Side-chain substitutions in a minibinder against a heme-degrading domain-containing protein

The target, a heme-degrading domain-containing protein from unclassified Lachnospiraceae, is represented by this sequence: MSEVQERMQMLAGQENTLVFPKFDQEDAVAIGLKLFEKAKAEGKNIAVHISLNRRDMFHLSMDGCAPDNDVWLRKKENMVYRFLKSSFSTVTFCEMMGTDVFGFYALDPDSYAGAGGGFPITVEGAGCVGAICCGGMMPHEDHQIIVDVLKEYLNK

The starting design is an 81-residue minibinder: MSEEFKKRYEELKKEAEKLLEEAKELKKKKKDDDDDEAEELVEQLEMAIWAFEYEFENGKSHVPDDLNRAVNFMKKKLKKQ

The site is largely helical and spans two stretches of the target, residues 1 to 16 and 83 to 105; all other residue numbers below are the binder's. The binder's second helix lies against target Gln5, Met8, Gln9, Phe93, Met96 and Met97, and its third helix reaches Phe104 and Tyr105. All structures and binding effects here are computed, not measured, and may be mistaken. Each variant is built on and compared with the working design, the best so far.

The first variant changes Met47, which lies against target Val4, Gln5 and Met96, to Arg. Predicted binding is essentially unchanged. Arg47 retains only Met96, perhaps through its aliphatic stem, and Met47 stays.

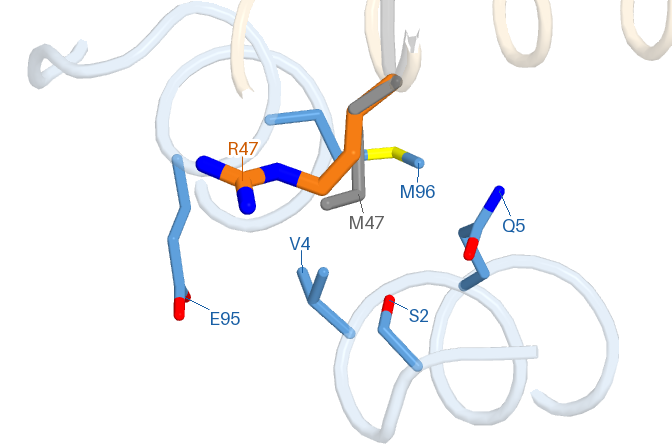
Met47 to Arg near target Val4, Gln5 and Met96, with the old side chain gray, the new one orange and target residues blue. The close-ups each come from a single predicted structure, whose polar contacts are dashed; the text goes by what most predictions agree on, which may be fewer bonds.

Gln44, resting against target Gly98 from the second helix, is changed to Glu. This is expected neither to help nor to hurt. The similarly shaped Glu keeps the contact, with no evident partner for its charge, and is not adopted.

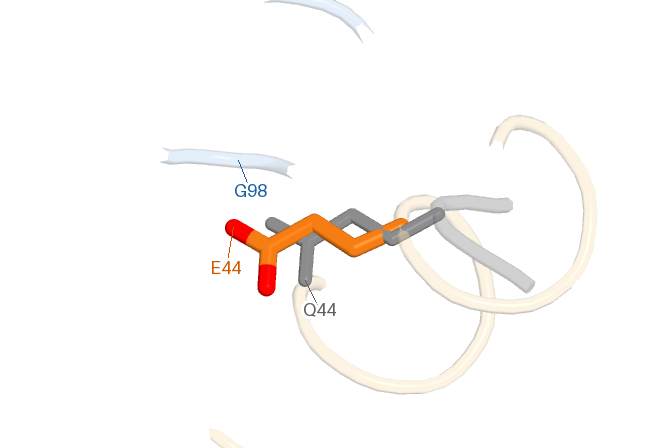
Gln44 to Glu beside target Gly98.

Next, Tyr54, which covers target Gln9 and Ala12, becomes Asp. The prediction scarcely moves. Asp54 has no lasting contact and its neighbors lose some with Met8 and Met96, but Gln44 and Lys77 engage Met97, possibly in compensation. Tyr54 remains.

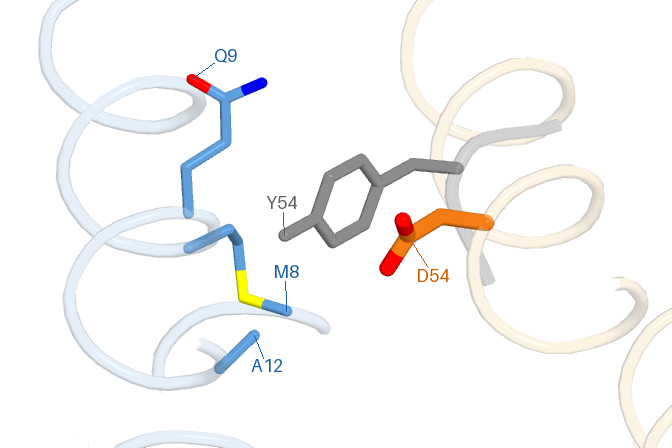
Tyr54 to Asp near target Met8, Gln9 and Ala12.

The following variant combines Met47 to Leu, facing Val4, Gln5 and Met96, with Met74 to Phe, facing Met97 from the third helix. The pair is predicted to improve binding and enters the working design. Both residues keep their partners, and Gln44 adds Met97. Less flexible hydrophobic side chains may suit the target's pliable methionines, though neither substitution can be credited alone.

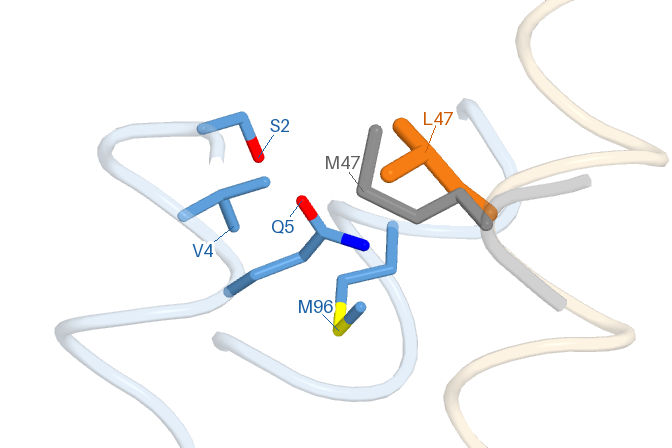
Met47 to Leu among target Val4, Gln5 and Met96.

Trp50 to Tyr is paired with Phe73 to Met. The tryptophan spans target Met1, Gln5, Met8, Gln9 and Met96, while the phenylalanine meets Thr99 and Phe104. Predicted binding stays level, and neither is kept. Tyr50 gives up Met1 and Met8 but hydrogen-bonds to Gln9, and Met73 exchanges Phe104 for Met97, so gains may offset losses.

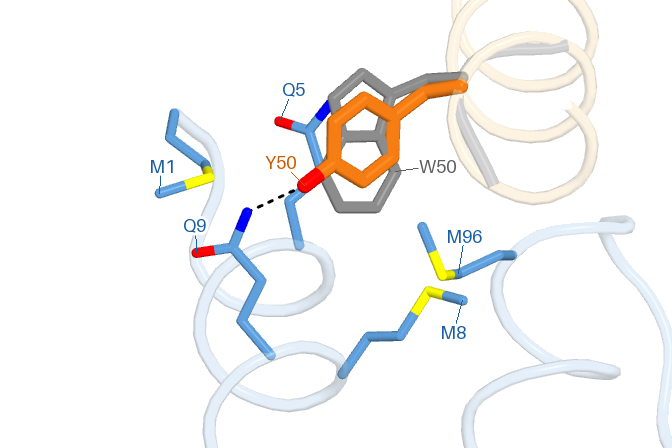
Trp50 to Tyr near target Gln5, Met8, Gln9 and Met96.

Leu47, against Val4, Gln5 and Met96, then becomes Tyr, while Ala70, against target Phe104 in the third helix, becomes Lys. Binding is predicted to be severely impaired, and the variant is dropped. No reliable placement on the target emerges, so the new contacts are unknown. Either larger side chain could crowd the interface.

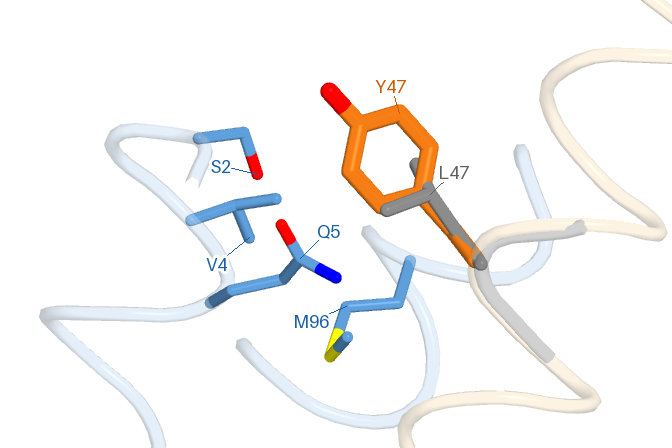
Leu47 to Tyr near target Val4, Gln5 and Met96, with the variant overlaid on the earlier design's pose.

Glu55 in the second helix touches target Met8 and Phe93 and forms a salt bridge with Lys85. Changing it to Phe is expected to help, and Phe55 is carried forward. The salt bridge goes, as does the contact between Ala51 and Met8, but the ring meets both Met8 and Phe93. These nonpolar residues probably favor an aromatic neighbor over a carboxylate that must shed water.

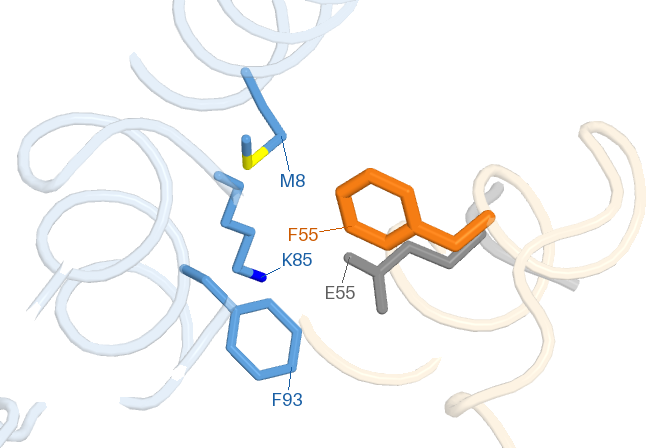
Glu55 to Phe among target Met8, Lys85 and Phe93.

Phe73, against Thr99 and Phe104, is next changed to Ile. The substitution appears neutral for predicted binding and is left out. Ile73 holds Phe104 and releases Thr99, while other contacts rearrange, suggesting that a ring is dispensable here.

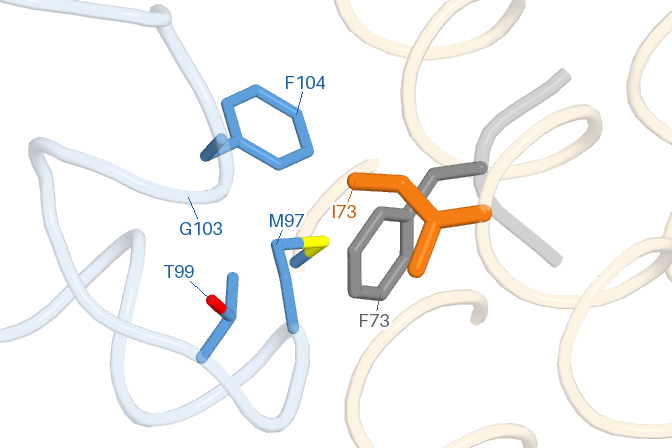
Phe73 to Ile near target Thr99 and Phe104.

Lys27 to Ala alters a first-helix residue with no sustained target contact, and the accompanying Lys60 to Arg alters a loop residue that grazes target Asn16. Together they are predicted to improve binding, and both are retained. Ala27 remains away from the target and Arg60 still only brushes Asn16, so the contacts do not explain the gain.

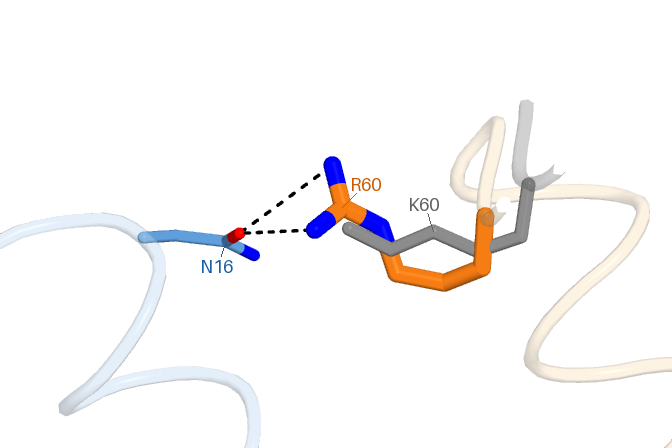
Lys60 to Arg near target Asn16.

Ala70, facing Phe104, is changed to Met. This is expected to hurt greatly, and alanine stays. Met70 reaches Met97 as well as Phe104, but Asp66 loses a contact with Phe93. A long side chain probably props the third helix away from the target, which would also fit the earlier result with Lys70.

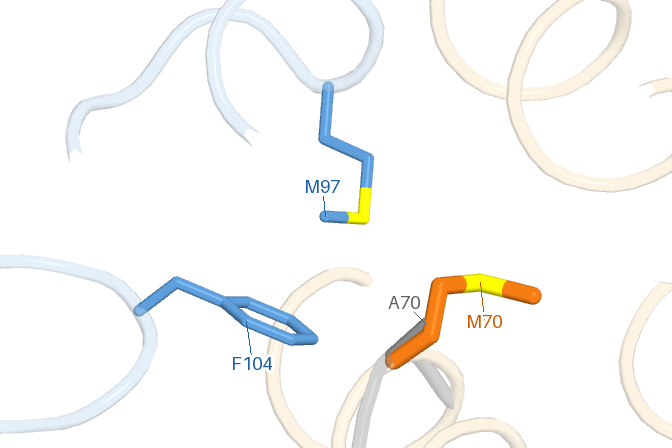
Ala70 to Met beside target Met97 and Phe104.

Another variant joins Tyr54 to Phe, over Gln9 and Ala12, with Lys77 to Arg, a third-helix position just within reach of target Met97 and Gly98. The combination is predicted to impair binding and is discarded. Phe54 keeps its partners, Arg77 hydrogen-bonds to the Met97 backbone, and Asp66 again leaves Phe93. The contacts do not show which substitution is responsible.

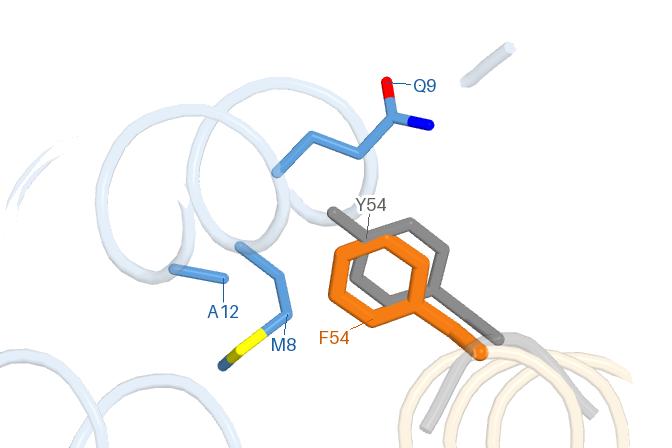
Tyr54 to Phe near target Gln9 and Ala12.

In the third helix, Arg69, lying along Phe104 and Tyr105, becomes Glu, and Phe73, against Thr99 and Phe104, becomes Met. A large loss of binding is predicted, so neither is adopted. Glu69 loses Tyr105, and Met73 touches only Met97. Since an earlier variant tolerates Met73, the charge reversal is the likelier cause: arginine's long, cationic side chain generally suits aromatic rings better than glutamate does.

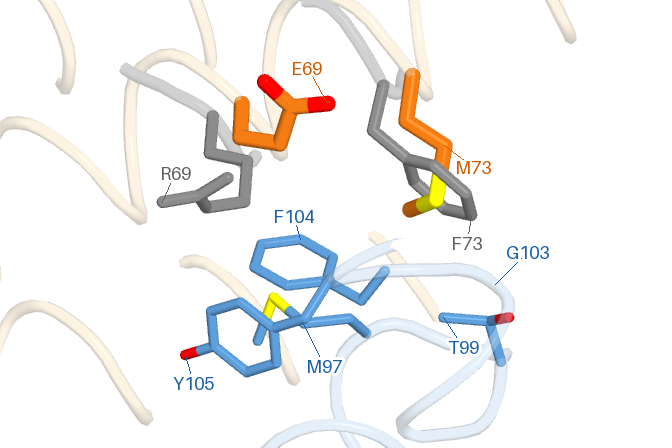
Arg69 to Glu and Phe73 to Met near target Met97, Thr99, Phe104 and Tyr105.

Ser61, a loop residue without a persistent target contact, is changed to Pro. This is expected to hurt, and the working design keeps serine. Pro61 does not engage the target either, but Trp50 loses Met8 and Tyr54 loses Ala12. Proline's constrained backbone may shift the preceding helix.

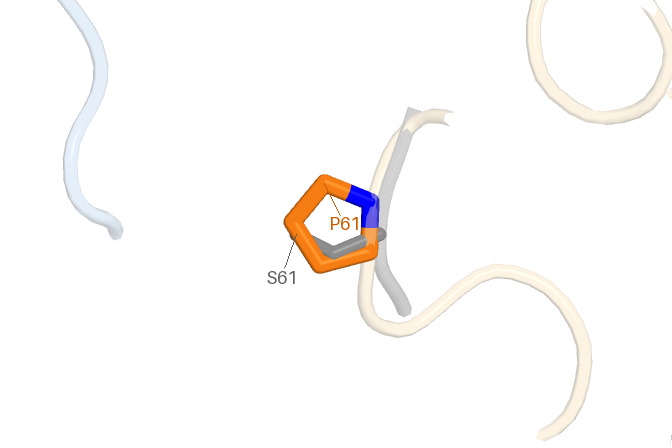
Ser61 to Pro, with no target residue close enough to be drawn.

Asp66 in the third helix touches Phe93 and Tyr105 and hydrogen-bonds to the latter. It is changed to Gln, together with Phe73 to Leu beside Thr99 and Phe104. The variant is predicted to impair binding sharply and is set aside. Gln66 keeps the hydrogen bond but loses Phe93, and Leu73 keeps only Phe104. As the similar Ile73 is tolerated, aspartate's short reach or charge may be what matters.

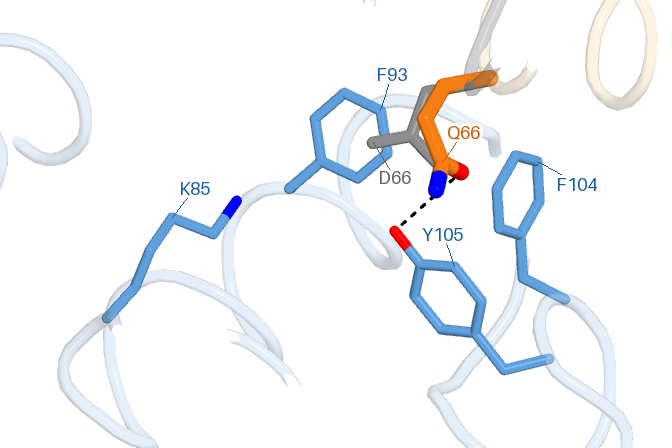
Asp66 to Gln near target Phe93, Phe104 and Tyr105.

Asp66 to Gly and Arg69 to Gln together replace the residues contacting Tyr105, which also touch Phe93 and Phe104 respectively. They are expected to hurt substantially, and neither is kept. Gln69 retains both rings and bonds to the Phe104 backbone, but Gly66 merely skims Phe104. Losing the bond to Tyr105, removing the charges or loosening the helix with glycine could each contribute.

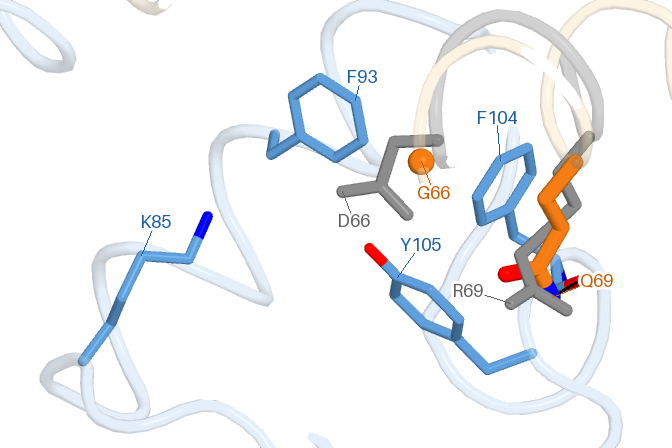
Asp66 to Gly and Arg69 to Gln near target Phe93, Phe104 and Tyr105.

In the second helix, Phe52, against Phe93, and Tyr54, against Gln9 and Ala12, both become Leu. Binding is predicted to improve, and both join the working design. Leu52 keeps Phe93 and Leu54 keeps Gln9, while Arg60 now touches Lys85 and hydrogen-bonds to the backbone of target Leu84. The smaller side chains may let the loop settle closer, although Leu47 loses Val4 and Ala51 loses Met96.

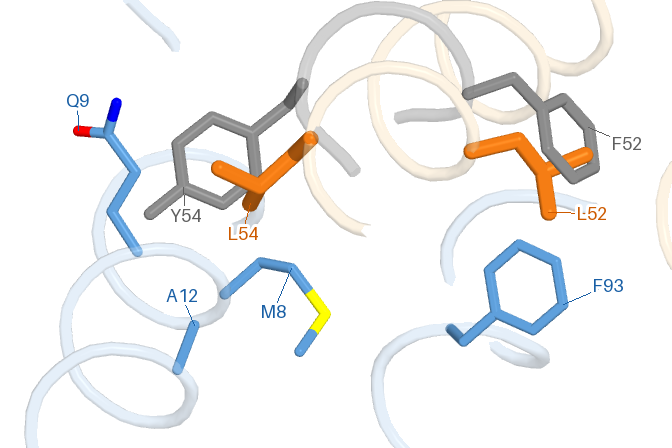
Phe52 to Leu and Tyr54 to Leu near target Gln9, Ala12 and Phe93.

Ser61, still without a lasting contact, is again changed to Pro. This time the substitution is expected to help, and it is kept. Pro61 lightly touches Leu84, Leu54 gains Ala12 and Asn58 meets Asn16, while Arg60 leaves Lys85. Only the leucines at 52 and 54 distinguish this background from the earlier one, so the stiffened loop may fit only once those rings are gone.

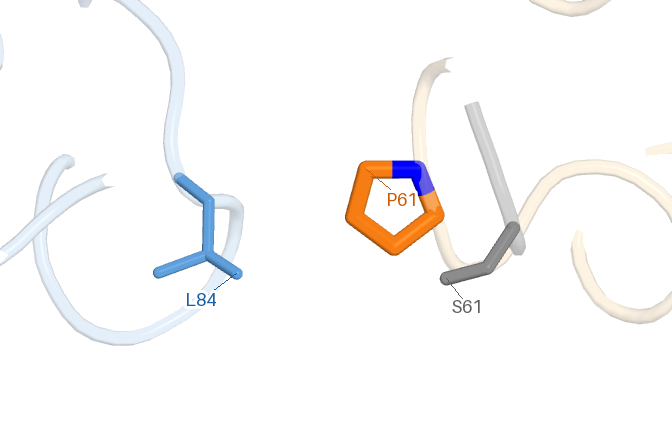
Ser61 to Pro near target Leu84.

This variant is the best overall, with a confidently modelled interface and predicted binding far better than at the start: MSEEFKKRYEELKKEAEKLLEEAKELAKKKKDDDDDEAEELVEQLELAIWALELFFENGRPHVPDDLNRAVNFFKKKLKKQ

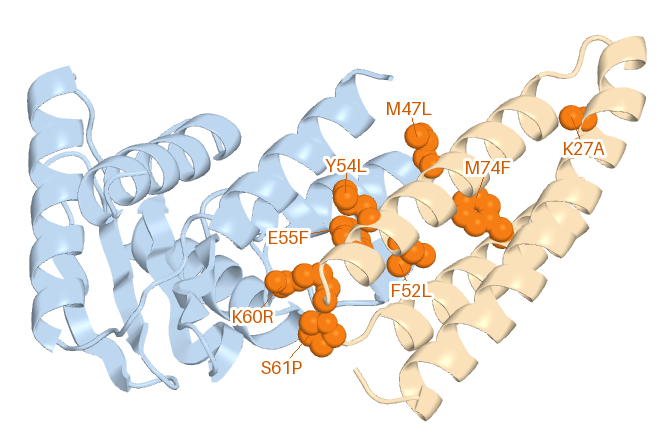
The final complex, with the target pale blue, the binder pale orange and side chains that differ from the start as orange spheres.

Against this target, the predictions favor a hydrophobic second helix covering Met8, Phe93 and Met96, with Phe55 in place of a salt bridge and Trp50 spanning the site. Leu47 with Phe74, and Leu52 with Leu54, are favored as pairs, as is Ala27 with Arg60, for unclear reasons. On the third helix, they favor a small residue at 70 against Phe104, with Asp66 and Arg69 addressing Tyr105, while position 73 appears to accept other hydrophobic side chains. They disfavor long side chains at 70, the tested combinations that replace Asp66 or Arg69, Phe54 with Arg77, and Pro61 while Phe52 and Tyr54 remain.